The target is adenosine deaminase from Actinomycetota.

Target sequence: MSEDLEPTIVEPHTHIDGAVMISFGAVQTGREALAVETFLELSRYLGQLLTDGVIAEFQPFFFADGQLGDVSGFFLVEGQRAKLDDLRRDEAFVRQMLRASAATDNVRVHTLIAGSDAGRLVNLYREVRAELGLI

Starting binder sequence: SRKEKFDKLMEEVKKELIKIVKKGKGIDSFFVVAIAATLGYKIIKFLANKGENSKESFKEIVDFVKEMEKQNKEFKPILKIIEKYFKQ

A model of the two together, with the target as the first chain:
Amino acid sequence: MSEDLEPTIVEPHTHIDGAVMISFGAVQTGREALAVETFLELSRYLGQLLTDGVIAEFQPFFFADGQLGDVSGFFLVEGQRAKLDDLRRDEAFVRQMLRASAATDNVRVHTLIAGSDAGRLVNLYREVRAELGLI
Amino acid sequence: SRKEKFDKLMEEVKKELIKIVKKGKGIDSFFVVAIAATLGYKIIKFLANKGENSKESFKEIVDFVKEMEKQNKEFKPILKIIEKYFKQ
Repeated sequence: MSEDLEPTIVEPHTHIDGAVMISFGAVQTGREALAVETFLELSRYLGQLLTDGVIAEFQPFFFADGQLGDVSGFFLVEGQRAKLDDLRRDEAFVRQMLRASAATDNVRVHTLIAGSDAGRLVNLYREVRAELGLI
Repeated sequence: SRKEKFDKLMEEVKKELIKIVKKGKGIDSFFVVAIAATLGYKIIKFLANKGENSKESFKEIVDFVKEMEKQNKEFKPILKIIEKYFKQ
């Protein structure tokens, strides 16, 4: 009689506690072909990071109504906070950001709080409000 | 190899997108960059999917390109490239 001890499928890093947002603005005048190449290659690069387990997920986003101020779109890159912090300093990642900056305006890289870090921040906020006598 | 086919697909898509951008008229450069990033992402996600999710991922790519073609017929060659690749 076979046991229900089937091999446990260990899901790789479904826990996300960090994210990086790579935002960009308008394509620089006369650099449209460079922008096409740059963003196809960025998607390819992030796909390799996903395959290698460096990141947990990535996806590009664009505003349906044009752009938000000087932001036309962004890549959201999710994963473990520590790995993403290392990634931001990695030469290959920096090279991709420099290519994006040569093709589009206002390239910015922002570290975002997610998952357990967001929960921890909410708890800290509650603690501070208690300390101040607001709750 | 699968990597070699992927590289060829990406190169063909890139060349066609660059042709569209170089024509210039009637196409917002933001729109073309958004298409390049999104199409790159969708192709990569399709290649990461194996088994039953492949049909859904392929449909998403085709639907995306058909939507682009509604706005500009210049995107029709990209649809042909994608259909050719997935019939091999």

Every structure and binding outcome here comes from computation rather than measurement.

## Mutant 1

The Val21Arg + Ala37Leu mutant is predicted to bind far less tightly than the starting design, our first template. No reliable complex emerges, so its contacts are unknown. In the template, binder Val21 touches target Glu32, and binder Ala37 nestles against target Pro60, Phe62 and Phe75, where leucine may be too bulky.

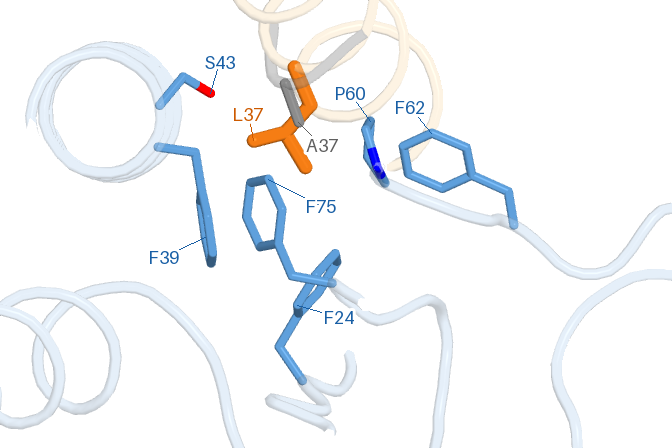
Ala37Leu near target Pro60, Phe62 and Phe75, with the old side chain gray, the new one orange and target residues blue. In every panel, a dashed line is a polar contact in that particular model; the description keeps to bonds found in a majority of the models.

## Mutant 2

With Phe6Leu + Leu17Trp + Ala34Met + Ala37Val, predicted binding worsens. Val37 reaches target Phe39 but loses alanine's backbone hydrogen bond to target Ser43, perhaps because branching displaces the helix. The larger Trp17 and Met34 find no new partners, and Leu6 gives up a faint contact with target Arg44.

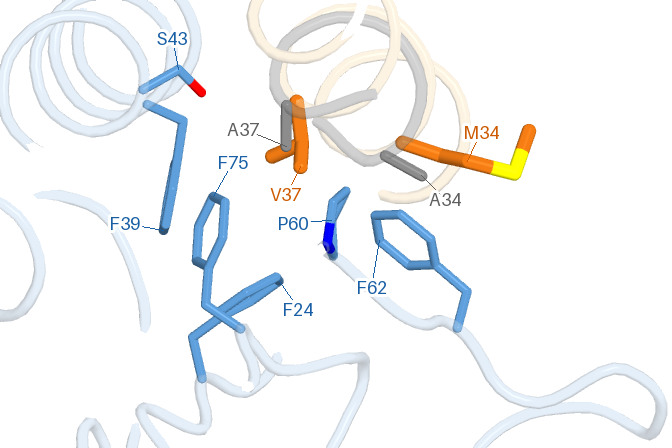
Ala37Val and Ala34Met beside target Phe39, Ser43 and Phe62.

## Mutant 3

Ile18Ala + Phe30Trp + Ala36Leu + Tyr41Ser is one to drop, with weaker modelled binding. Trp30 adds target Phe24 and Val27, while Ser41 trades packing on target Gln59 for a hydrogen bond to Ser43. Binder positions 17, 18 and 21 all lose their hold on the target's Glu32–Val36 stretch, which may outweigh those gains.

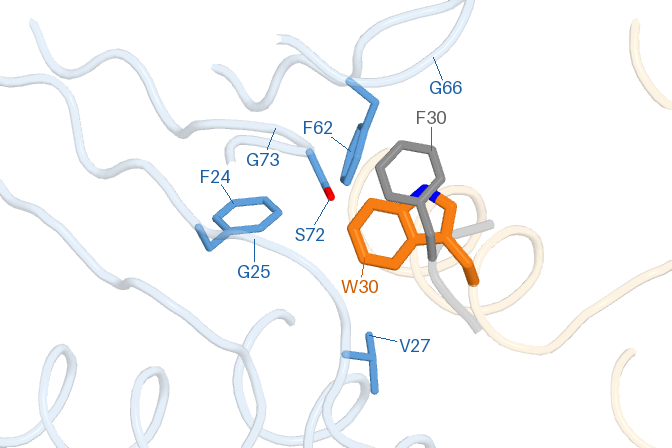
Phe30Trp among target Phe24, Val27, Phe62 and Ser72.

## Mutant 4

Computed binding by Val33Leu + Ile44Val surpasses that of the template. Binder Val33 meets target Ala35 and Phe39, whereas leucine extends to target Phe24, Val27, Phe39, Phe62 and Thr104. Val44 keeps target Phe58 but leaves Ser43 and Arg44. Better filling of the largely hydrophobic pocket around Leu33 is a plausible cause, though neither mutation is tested alone. Both enter the template.

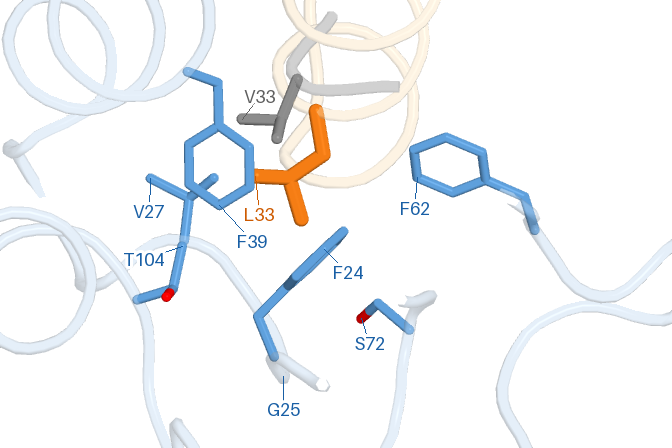
Val33Leu among target Phe24, Val27, Phe39, Phe62 and Thr104.

## Mutant 5

With Leu33Gln + Val44Ile, the predicted grip loosens. Gln33 hydrogen-bonds to target Ser72 and the Gly25 backbone but loses Phe62 and Thr104. Ile44 broadens its packing to target Ser43, Arg44 and Gly47. The new bonds may not repay the cost of burying a polar amide.

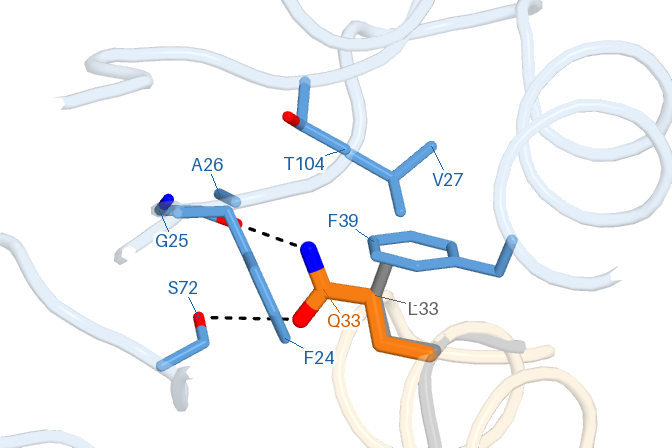
Leu33Gln near target Phe24, Gly25 and Ser72.

## Mutant 6

The Glu11Phe + Leu33Val + Ala36Glu + Lys45Val mutant is expected to bind far less tightly than the template. It cannot be placed reliably on the target, leaving only the old contacts as clues. The mutations shorten Leu33, remove Lys45's salt bridge to target Glu57, and put a charge beside hydrophobic target Val36, Phe39 and Leu40. Relieving binder Glu11's possible repulsion from target Glu41 apparently cannot compensate.

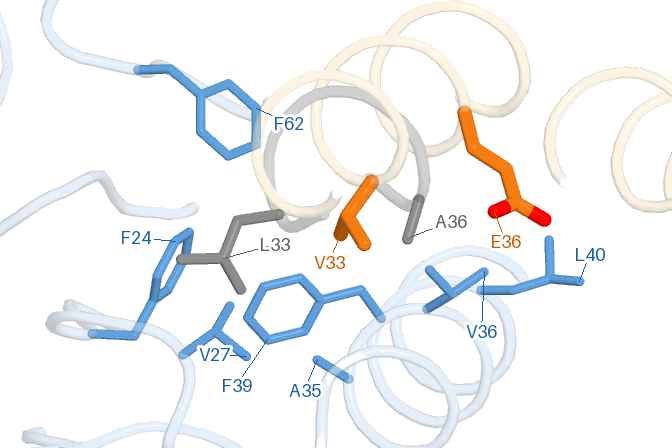
Leu33Val and Ala36Glu near target Phe24, Val36, Phe39 and Leu40.

## Mutant 7

With Phe6Arg + Ala34Glu, modelled binding improves. Where Phe6 lies against target Arg44, Arg6 hydrogen-bonds to target Gln48, although it brings like charges together. Glu34 touches target Phe62 just as alanine does. Elsewhere, binder Phe30 gains target Ser72 and binder Val44 gains target Gly47, while a few other contacts disappear. This mixed picture does not clearly explain the gain. Both mutations carry forward.

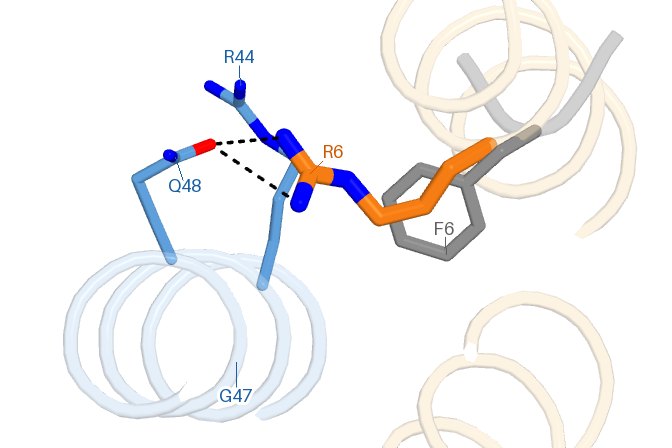
Phe6Arg beside target Arg44, Gly47 and Gln48.

## Mutant 8

Lys3Met + Arg6Leu + Ile18Val + Ala48Leu is a keeper, predicted to bind better. Leu48 reaches target Gly47 and Leu50, where alanine has no lasting contact. Met3 settles against target Gln48, and Leu6 lies along target Arg44 without the charge conflict. Val18 retains target Val36 and exchanges Ala33 for Glu37. Wider nonpolar packing and less repulsion may both contribute, and all four mutations join the template.

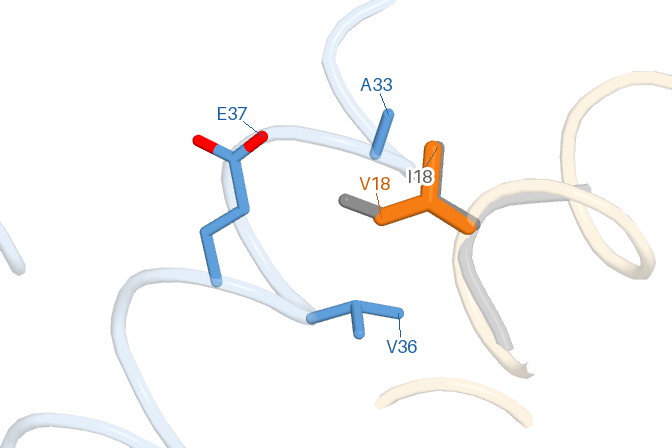
Ile18Val beside target Ala33, Val36 and Glu37.

## Mutant 9

Computed binding by Val18Met + Ala36Gln trails far behind that of the template. Met18 adds target Ala33, and Gln36 hydrogen-bonds to the backbone of target Ala35 and Val36, which alanine only grazes. However, binder Lys14 loses its salt bridge to target Glu41, and binder Ala37 leaves target Phe75. The longer glutamine may act as a wedge.

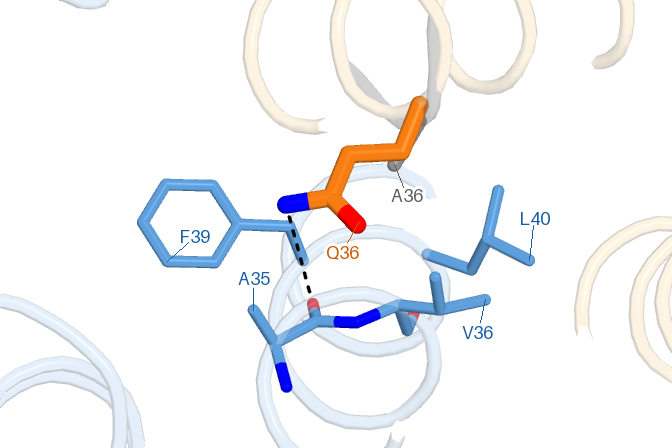
Ala36Gln against target Ala35, Val36, Phe39 and Leu40.

## Mutant 10

With Ala37Tyr + Thr38Trp, the modelled grip loosens sharply. Tyr37 adds target Phe24 and Phe39 to alanine's partners, while Trp38 loses threonine's light touch on target Pro60 and Phe62. As with leucine and valine at position 37, crowding is a reasonable suspicion: touching more residues need not mean fitting better.

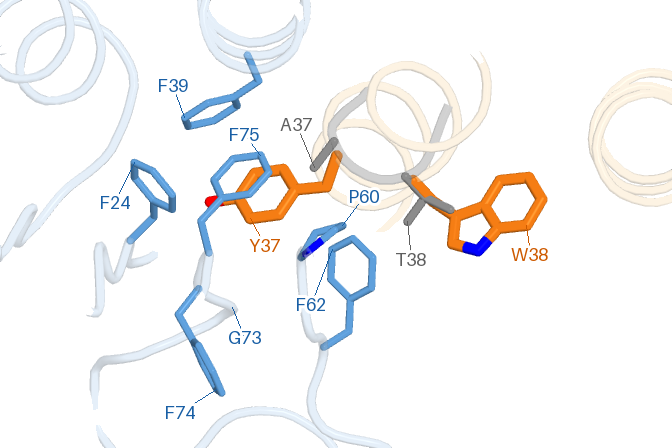
Ala37Tyr and Thr38Trp near target Phe39, Pro60, Phe62 and Phe75.

## Mutant 11

The Leu17Tyr + Glu34Gln mutant is predicted to bind about as tightly as the template, which stays unchanged. Tyr17 still rests on target Val36 and Gln34 on target Phe62, suggesting that position 34 does not need a charge. Binder Met10 loses target Ser43 and binder Leu33 loses target Phe62, without evident net cost.

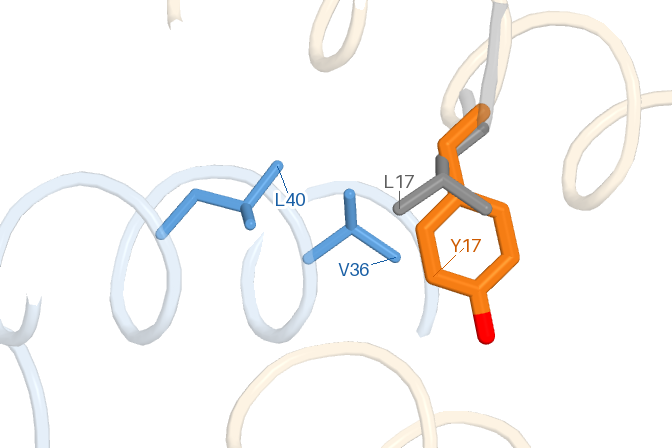
Leu17Tyr beside target Val36 and Leu40.

## Mutant 12

With Met3Lys + Leu48Val, computed binding worsens. Lys3 still touches target Gln48, while the shorter Val48 keeps target Leu50 but loses Gly47. Reduced reach could be responsible, as could restoring a positive charge near the target helix that carries Arg44.

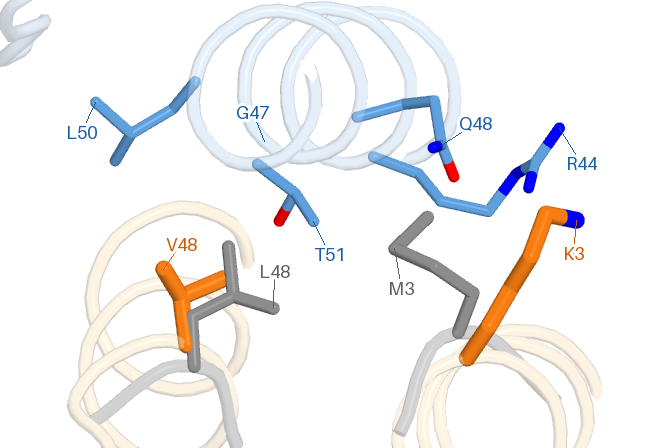
Met3Lys and Leu48Val near target Gly47, Gln48 and Leu50.

## Mutant 13

Met3Asn + Asp7Ser + Phe30Leu + Leu48Ser is set aside, with weaker predicted binding. Ser7 forfeits aspartate's salt bridge to target Arg44, Ser48 falls short of target Gly47 and Leu50, and Asn3 only brushes target Gln48. Leu30 retains target Phe62 and Ser72, so the polar replacements look the likelier cause.

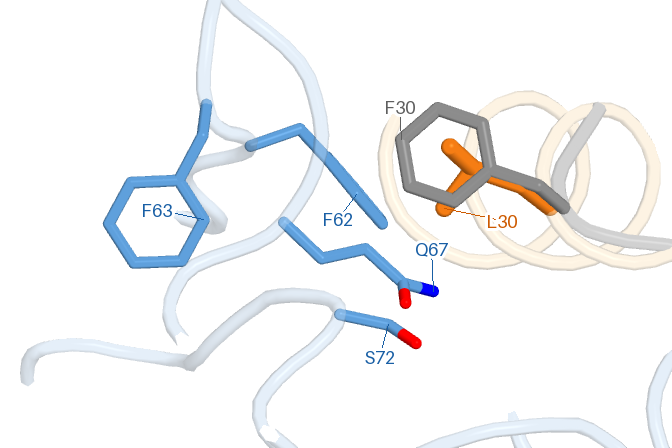
Phe30Leu beside target Phe62 and Ser72.

## Mutant 14

Modelled binding by Val18Ile + Phe30Leu + Tyr41Met + Leu48Val falls behind that of the template. Leu30 loses target Ser72, Met41 loses target Gln59, and Val48 merely skims target Thr51. Ile18 swaps target Glu37 for Ala33. Thinner packing seems to outweigh new hydrogen bonds to target Ser43 and the Phe58 backbone.

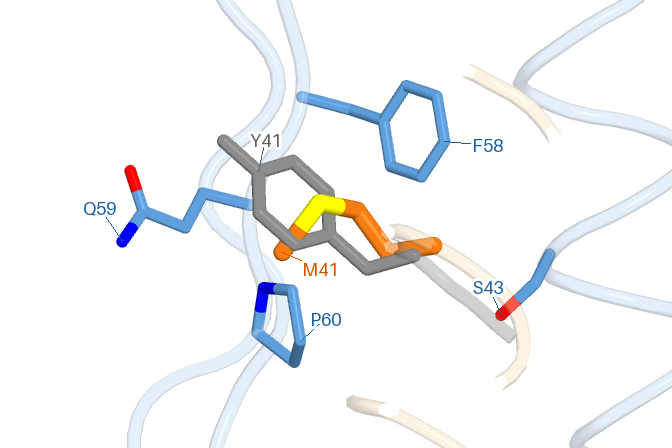
Tyr41Met beside target Phe58, Gln59 and Pro60.

## Mutant 15

With Met3Thr + Val21His + Ala36Glu + Val44Thr, the predicted grip slackens greatly. Glu36 contacts target Val36 and its backbone, again putting a long polar group against a nonpolar surface. Thr3 loses target Gln48, His21 loses target Glu32, and Thr44 loses target Ser43. Binder Leu6 and Met10 also leave target Arg44, as might happen if position 36 pries the helices apart.

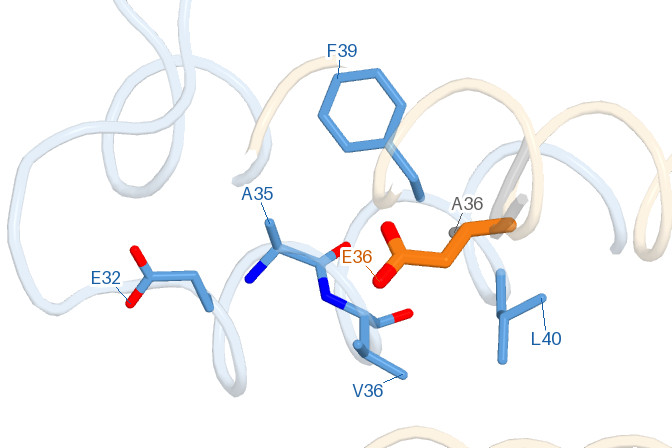
Ala36Glu against target Ala35, Val36, Phe39 and Leu40.

## Mutant 16

The Leu6Asp + Asp7Trp + Val18Asn + Ser29Glu mutant is expected to bind far less tightly than the template. Asp6 leaves target Arg44, and Trp7 replaces the salt bridge to that residue with packing. Asn18 keeps target Val36 but loses Glu37. Position 29 exchanges contact with target Val27 for likely repulsion from target Glu32.

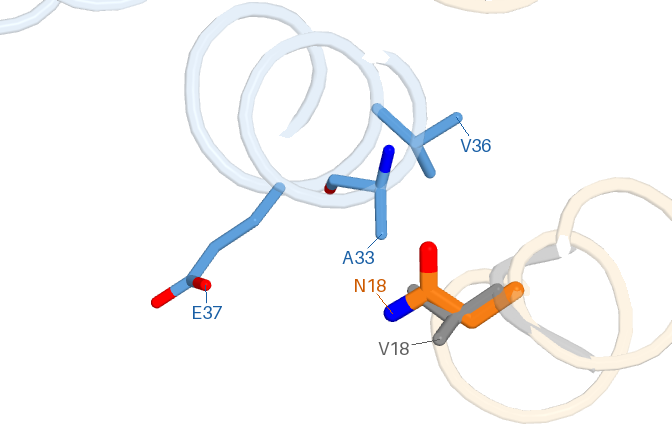
Val18Asn beside target Ala33, Val36 and Glu37.

## The resulting design

Mutant 8 is the best overall, with predicted binding far better than at the start. Relative to the starting binder, it carries Lys3Met + Phe6Leu + Ile18Val + Val33Leu + Ala34Glu + Ile44Val + Ala48Leu.

Final sequence: SRMEKLDKLMEEVKKELVKIVKKGKGIDSFFVLEIAATLGYKIVKFLLNKGENSKESFKEIVDFVKEMEKQNKEFKPILKIIEKYFKQ

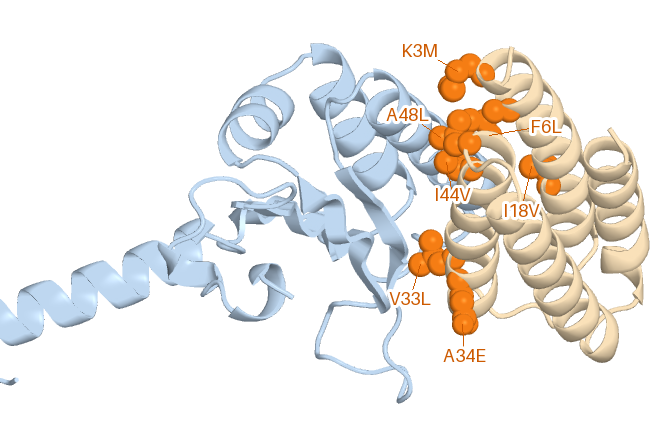
The final complex, with the target pale blue, the binder pale orange and side chains that differ from the start as orange spheres.

## What this target wants

Because mutations always come in groups, these preferences are inferences. On the binder's second helix, the predictions favor leucine at 33 for the pocket lined by target Phe24, Phe39 and Phe62, and leucine at 48 to reach target Gly47 and Leu50. Aromatic Phe30 covers target Phe62, while Tyr41 and Val44 cover target Phe58. On the first helix, they favor nonpolar side chains at 3, 6, 10 and 18 along the target helix from Val36 to Gln48. Binder Asp7, Lys14 and Lys45 supply salt bridges to target Arg44, Glu41 and Glu57, respectively. Binder positions 17 and 34 appear more tolerant.

Above all, the predictions favor keeping alanine at binder positions 36 and 37, since every mutant that enlarges either fares worse. They also argue against a polar residue at 33, a shorter one at 48, and an acidic group facing target Glu32.